# Side chains at the interface of a minibinder and a Pontibacter DUF3575 protein

The surface this minibinder covers on its target, a DUF3575 domain-containing protein from Pontibacter, is built from strands, loops and a few helical residues. The strands carry several lysines and arginines, while the neighboring loops mix hydrophobic side chains with polar and charged ones.

Target sequence: MKIRAFSFLLLNFLLMNSKAYSQPTEEMVRFHIAPLNFLDPISGVLQVGVQKNLSQRFALSMDHGFKLQTFRKIMSEGESERKNYKYSKTKAELKYFMSDAASEVRSYIAVEGMYFPQEYEKEHDYLIKNGTSYRYESSQIDRTVWTTSLKYGVEVKVNNFVIDPFLGLGVRRLSIEHQPVGLLEDELYAPTDLWFPPIDRKEGVFYRPHVAMGVKVGYVIK

Starting binder, 65 residues: SKKSKENIELLKELIDFMEEFGFDSGFLGIVFLLFIIFSAKAPEEDKKEFKKLKKRLYKVQEDNQ

Folding the sequences together gives this model.
Amino acid sequence: MKIRAFSFLLLNFLLMNSKAYSQPTEEMVRFHIAPLNFLDPISGVLQVGVQKNLSQRFALSMDHGFKLQTFRKIMSEGESERKNYKYSKTKAELKYFMSDAASEVRSYIAVEGMYFPQEYEKEHDYLIKNGTSYRYESSQIDRTVWTTSLKYGVEVKVNNFVIDPFLGLGVRRLSIEHQPVGLLEDELYAPTDLWFPPIDRKEGVFYRPHVAMGVKVGYVIK
Amino acid sequence: SKKSKENIELLKELIDFMEEFGFDSGFLGIVFLLFIIFSAKAPEEDKKEFKKLKKRLYKVQEDNQ
């Protein structure tokens, strides 16, 4: 029911913007990458995407991040290692530009959604259920993250390249599920870290802030 | 080196904290890039600290006359 209402609203948004899709003069489609995302030592990705101008002021982009753990070894030492870590990132973004497409420097605001499914195994760690602390020998963990973010960015055109630095704030919705083996009640394992313990010591749905910052580098396709 | 190992552990703690707080890959990548740049400057800071220590030792020796 709500999915059909969302699809109808999305369809009407696209139809209404088709009248605003006038003759773009230069840039129709742009391929881009997000090189800083490669440097992430936890959830590094090779992120590639395309952006299409819908009008003089609107653009839509879709990005996919393929798992690439080049710097994982820095994070591989220790008890909290995510074993057999599988993940990907999929993003969709609607940009509204504050100047027309002829400008070489264009600021924008945008709304971005991200889908970030994760699977991994942990060994010899904790699970807290209803205030009771358990330890486990191993657990298969499913962590699914959805985000919605409001972004501010700037596009700087240099020949056929575009540099797109941005900053955004939003909300992430985490869904965490465990399949533990060797689960034993152990109150001595109660966490002593009071600030930011690993969220995967709990099951359920959680909401946390989301901070997006980075740069995209694009190449204009005619 | 022991200092390089300690710096790596500090980076791991910072990255873990930021990931748990909600920072995305781009921001974590920036922090990692800054770590690489900052580590390339570590020999300069060691030289500077050594020069400061030498000056303090000479001043203490002089004051003890």
């Amino acid at each position: 029911m709500k999915i059909r209402a969302f699809s109808f609203l999305l369809l009407n948004f696209l139809l209404m913007n088709s009248k605003a899709y006038s003759q773009p003069t230069e840039e129709m489609v742009r391929f881009h990458i997000a090189p800083l995302n490669f440097l992430d030592p936890i959830s590094g990705v090779l992120q590639v995407g395309v952006q299409k101008n819908l009008s003089q002021r609107f653009a839509l982009s879709m990005d996919h991040g393929f798992k690439l753990q080049t710097f994982r070894k820095i994070m591989s030492e220790g008890e909290s290692e995510r074993k057999n870590y599988k993940y990907s990132k999929t993003k969709a973004e609607l940009k509204y530009f504050m100047s027309d497409a002829a400008s070489e420097v264009r600021s924008y605001i945008a709304v971005e959604g991200m889908y970030f499914p994760q699977e991994y195994e942990k060994e010899h760690d904790y699970l807290i259920k209803n205030g009771t602390s358990y330890r486990y020998e191993s657990s298969q963990i499913d962590r699914t993250v959805w985000t919605t973010s409001l972004k501010y960015g700037v596009e700087v055109k240099v020949n056929n390249f575009v540099i797109d630095p941005f900053l955004g704030l939003g909300v992430r919705r985490l869904s965490i599920e465990h399949q533990p083996v060797g689960l034993l009640e152990d109150e001595l394992y109660a966490p002593t870290d009071l600030w930011f313990p690993p969220i995967d010591r709990k099951e359920g749905v959680f909401y946390r802030p989301h901070v997006a910052m980075g740069v995209k580098v694009g190449y204009v396709i005619k | 080196s022991k200092k390089s190992k300690e710096n790596i552990e500090l980076l791991k703690e910072l990255i873990d904290f930021m990931e748990e707080f909600g920072f995305d890959s781009g921001f974590l990548g920036i922090v990692f890039l800054l770590f690489i740049i900052f580590s390339a400057k570590a020999p300069e800071e060691d030289k500077k600290e050594f020069k400061k220590l030498k000056k303090r030792l000479y001043k203490v020796q002089e004051d003890n006359q």

Nothing here comes from measurement: every structure and every effect on binding is a prediction. Each variant makes one change to the working design, the best binder up to that point, and is compared with it.

## 1. G22→L

Binder G22, in the loop between the first two helices, hydrogen-bonds through its backbone to target R172 and V211. With G22→L, the binder may well bind less avidly, the prediction suggests, so glycine stays. The variant cannot be placed reliably on the target. The loop probably needs glycine's small size or backbone freedom.

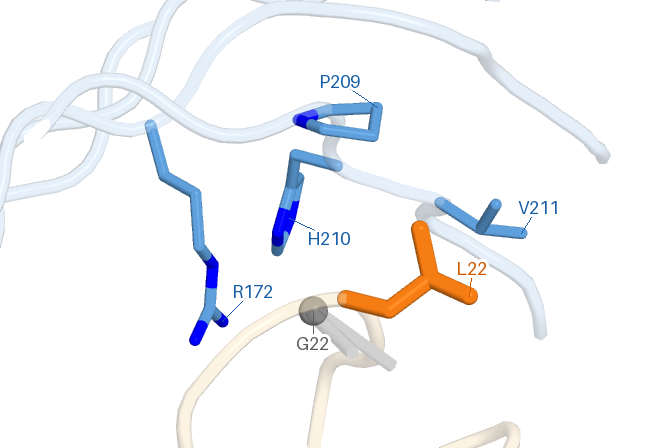
G22→L, with the old residue in gray, the new in orange, and target R172, P209, H210 and V211 in blue. In every panel, a dashed line is a polar contact in that particular model; a bond that most other predictions lack is treated as absent in the text.

## 2. D24→H

In the same loop, binder D24 forms salt bridges with target K89 and K91, touches H210 and shares a backbone hydrogen bond with V211. Were the binder to take on D24→H, the predicted result would be weaker binding. No dependable complex emerges, likely because a bulkier, mostly neutral ring cannot pair with the lysines as a carboxylate does. Aspartate remains.

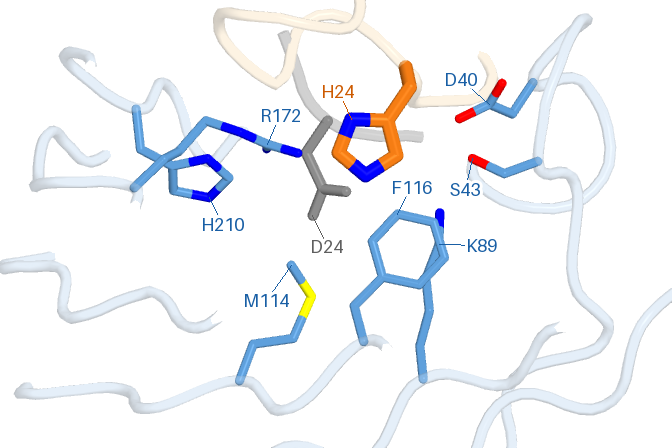
D24→H near target K89, M114, R172 and H210.

## 3. K3→E

Binder K3, early in the first helix, has no lasting contact with the target. Taken on its own, K3→E appears binding-neutral in the prediction and is not kept. Glutamate finds no partner either, which presumably explains why reversing the charge matters so little.

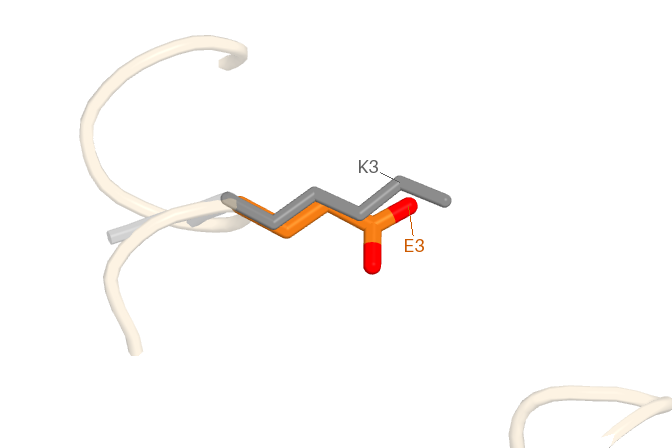
K3→E, with no target residue near enough to show.

## 4. G29→R

Binder G29, in the second helix, only grazes target L36, L39 and D40. With G29→R, the binder is expected to bind much as before, and the change is set aside.

Arginine lies against target L36, hydrogen-bonds to N37 and forms a salt bridge with D40, but also approaches the positive K89. The binder shifts, losing first-helix contacts and bringing its Y58 against target I42 and S76. Gains and costs may cancel.

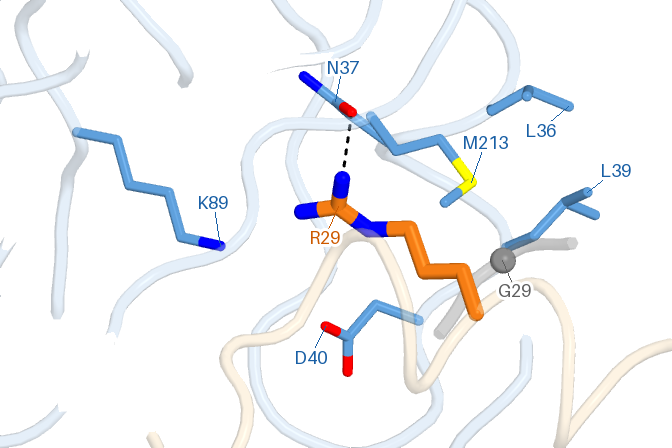
G29→R among target L36, N37, D40 and K89.

## 5. F32→M

Binder F32, in the second helix, rests against hydrophobic target residues L39, F71 and I74. Were the binder to take on F32→M, the computed result would be a large improvement in binding. This variant becomes the working design.

Methionine keeps target L39 and trades the others for P41 and M75. As the binder resettles, its F21 meets target V211 and its G22 gains a backbone hydrogen bond with target P209. Binder K12 leaves target M75, and binder I15 leaves target P41 and I42. A flexible, unbranched side chain may let the whole binder seat better than a rigid ring does.

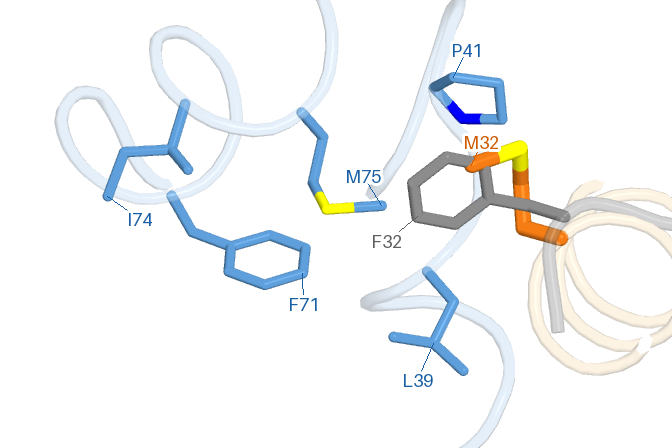
F32→M with target L39, P41, F71, I74 and M75.

## 6. Y58→F

In the working design, Y58 of the third helix lies against target P41, I42, S76 and S80. On its own, Y58→F is predicted to disfavor binding strongly, so tyrosine stays.

Phenylalanine holds no steady contact, and the binder moves, regaining first-helix contacts while losing the recent gains of its F21 and G22. The hydroxyl may suit the polar edge of this patch, although no specific hydrogen bond accounts for the effect.

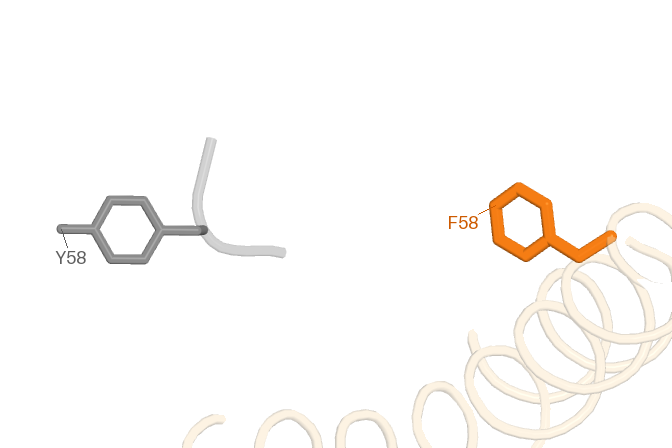
Y58→F, with the old binder overlaid on the new pose and no target residue close enough to draw.

## 7. G26→E

Binder G26, in the second helix, makes a backbone hydrogen bond to target N37. With G26→E, the modelled binder binds far less avidly, and the change is dropped.

Glutamate reaches target L36, N37, F166 and G214 and forms a salt bridge with K91. These added contacts do not explain the loss, but burying a charged group in a tight space may cost more than they repay.

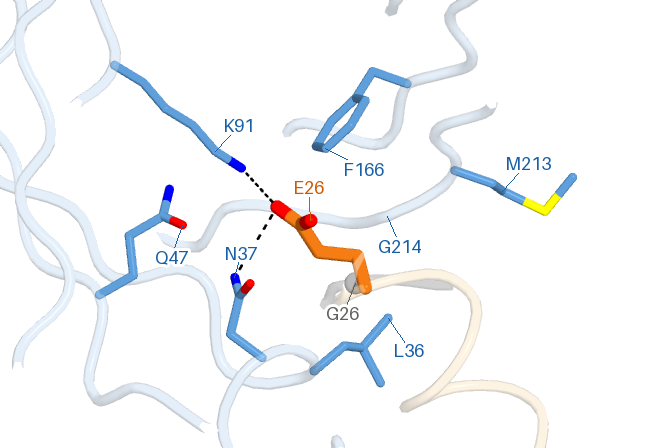
G26→E among target L36, N37, K91, F166 and G214.

## 8. S25→L

Binder S25 begins the second helix, touching target N37 and hydrogen-bonding to D40, K89 and the backbone of S43. Were the binder to adopt S25→L, a large loss of binding would be expected, so serine is retained. The variant's placement is uncertain. Leucine has no hydroxyl for these bonds and probably crowds the polar pocket.

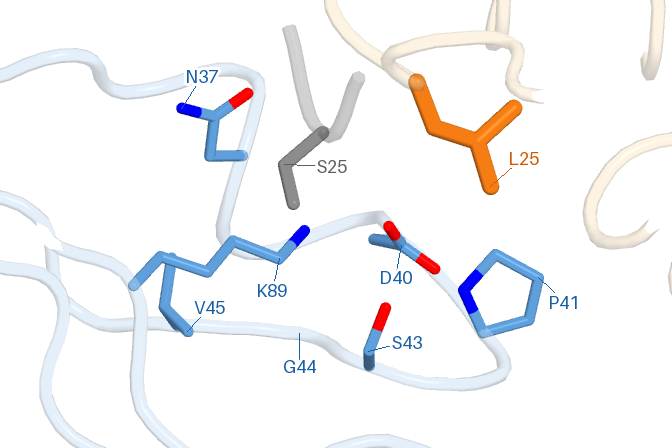
S25→L with target N37, D40, S43 and K89.

## 9. L28→N

Binder L28, in the second helix, leans on target D40. Taken alone, L28→N appears in the prediction to disfavor binding heavily, and it is not adopted.

Asparagine adds a hydrogen bond to target D40, but the binder shifts and its loop loses contacts with target P209 and V211. Leucine's nonpolar bulk may position the helix better than the new bond does.

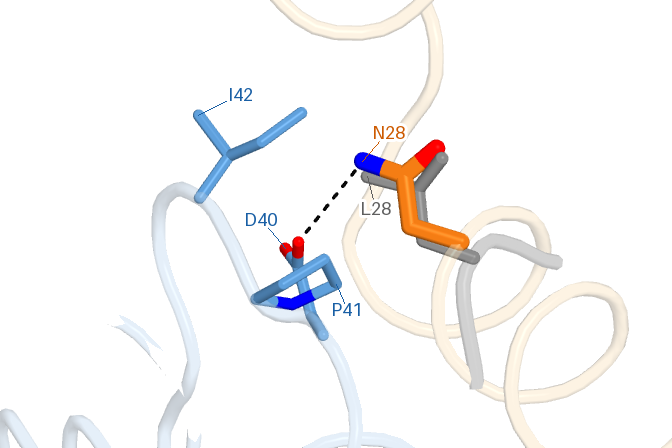
L28→N beside target D40, P41 and I42.

## 10. D24→E

Binder D24 still bridges target K89 and K91, and now also lies near the target's acidic E112. With D24→E, the binder is predicted to bind far less avidly, so aspartate stays. No well-defined arrangement results. Since the charge is preserved, the extra methylene likely misplaces the carboxylate or strains the loop.

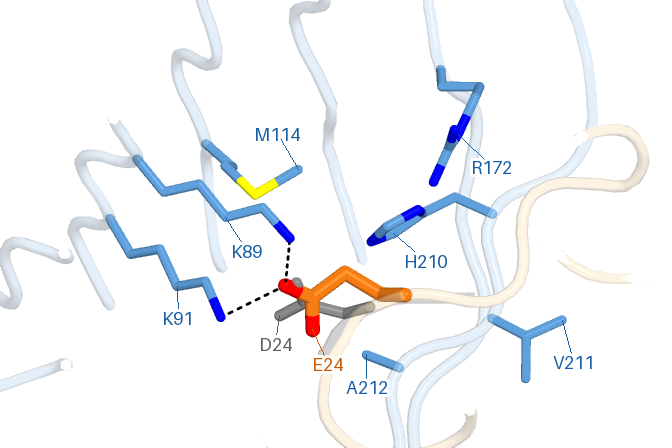
D24→E near target K89, K91, H210 and V211.

## 11. S25→T

S25→T preserves the hydroxyl at the binder position that bonds to target D40, K89 and S43. Were the binder to take it on, the computed result would be much weaker binding, and it is left out. As with leucine, no reliable placement is found, suggesting that the pocket lacks room even for an added methyl group.

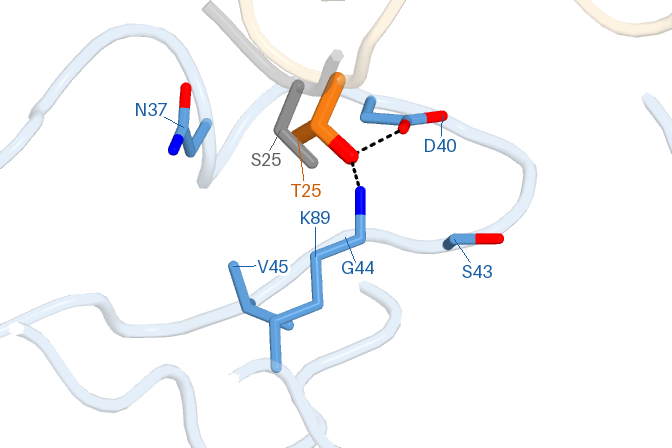
S25→T with target N37, D40, S43 and K89.

## 12. G29→A

G29→A adds a methyl group where the second helix brushes target L36, L39 and D40. By itself, it is predicted to disfavor binding, so glycine remains.

Alanine touches target L36 and L39, but the binder moves and its D24 loses the salt bridge to target K91. Size alone is an unlikely cause, since arginine is tolerated in the starting design. Both variants shift the binder, which may be costlier once its M32 is present.

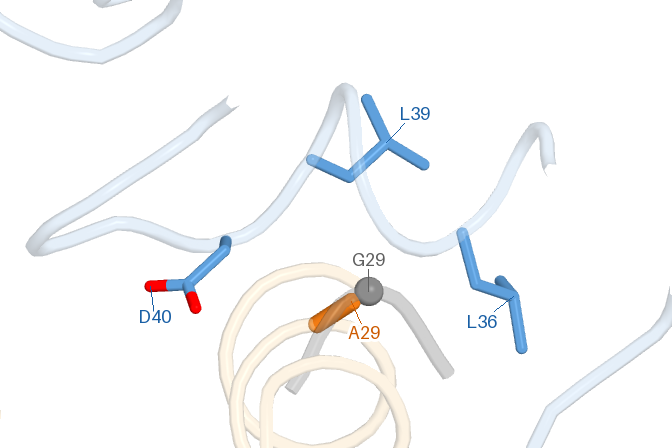
G29→A beside target L36, L39 and D40.

## 13. M32→I

Binder M32 spans target L39, P41 and M75. With M32→I, the binder is expected to bind far less avidly, and methionine is kept. Of those partners, isoleucine retains only P41, and the binder shifts. Together with phenylalanine, it suggests that reach and flexibility matter here as well as hydrophobicity.

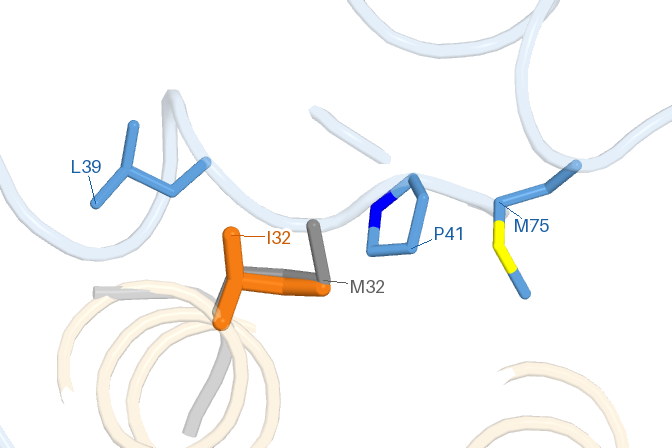
M32→I with target L39, P41 and M75.

## 14. E62→D

Binder E62, in the third helix, touches target I42, hydrogen-bonds to S80 and forms a salt bridge with R82. Were the binder to take on E62→D, the predicted result would be a large loss of binding, so glutamate stays. Aspartate has no lasting partner, and the binder changes position. The shorter side chain probably cannot span the gap.

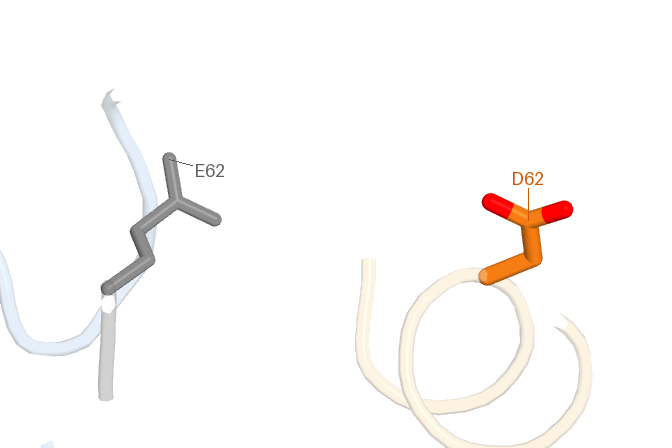
E62→D, with the old binder superimposed on the new pose and no target residue within drawing range.

## 15. D24→S

D24→S removes the binder loop's carboxylate that pairs with target K89 and K91. Taken on its own, it is computed to disfavor binding sharply and is rejected. Again, no trustworthy complex emerges. Histidine, glutamate and serine together imply that this site needs both aspartate's charge and its length.

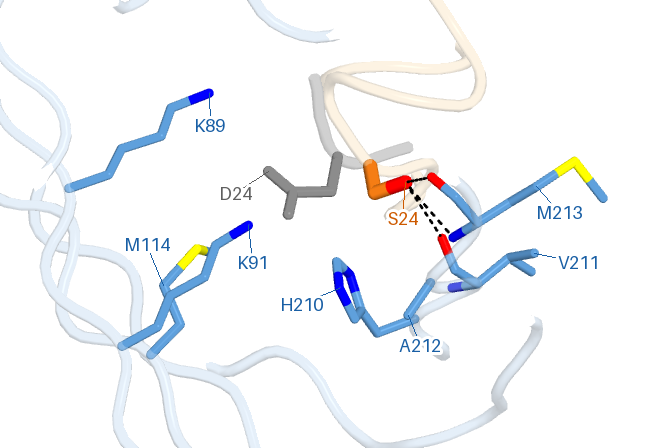
D24→S near target K89, K91, H210 and V211.

## 16. Q65→Y

Q65, the binder's C-terminal residue, hydrogen-bonds to target S43 and, through its backbone, to Q118 and R172. With Q65→Y, the binder may well bind more avidly, according to the prediction, and the change joins the working design.

Tyrosine keeps the backbone bond to target R172 and lies against both R172 and R208. Binder E62 and D63 gain backbone hydrogen bonds to target R143 and I199, respectively, although binder G26 loses its bond to target N37. Aromatic rings pair well with arginine's flat, charged group, which may steady this end of the chain.

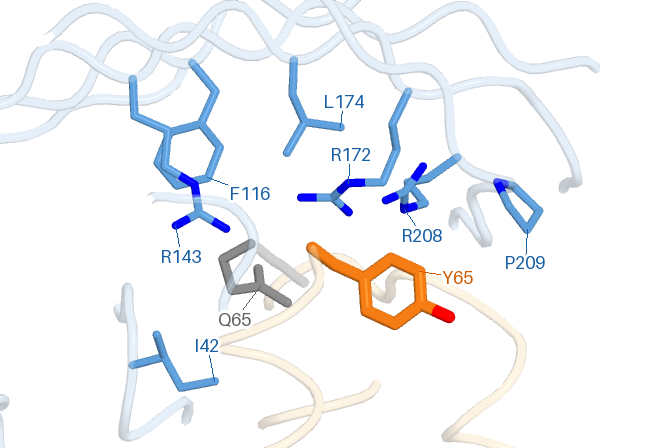
Q65→Y among target R143, R172, L174 and R208.

## The resulting design and what the target wants

The best design carries F32→M and Q65→Y. It is predicted to bind far better than the start, with a confidently modelled interface.

Final sequence: SKKSKENIELLKELIDFMEEFGFDSGFLGIVMLLFIIFSAKAPEEDKKEFKKLKKRLYKVQEDNY

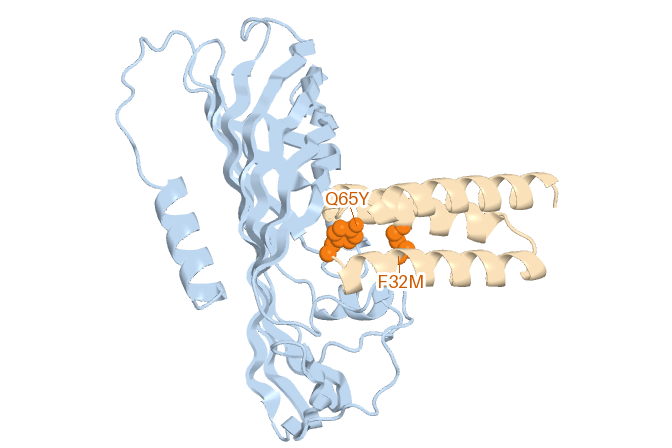
The whole final complex, with the target in pale blue, the binder in pale orange and the changed side chains, M32 and Y65, as orange spheres.

The predictions favor a closely fitted stretch from binder F21 to F27, whose backbone bonds with target P209, V211 and M213. Within it, they prefer glycine at 22 and 26, aspartate at 24 for target K89 and K91, and serine at 25 for the pocket around target D40.

Further along the binder, they favor leucine at 28, glycine at 29 and flexible methionine at 32 against target L39, P41 and M75. The C-terminal region does best with tyrosine at 58 over target P41 and I42, glutamate at 62 reaching target R82, and tyrosine at 65 against the target's arginines.

The predictions argue against adding bulk at binder positions 22, 25 and 26, and against seemingly conservative changes at 24, 25, 32, 58 and 62. A new local contact is a poor guide on its own, especially when it comes at the expense of the loop's contacts with the target strands.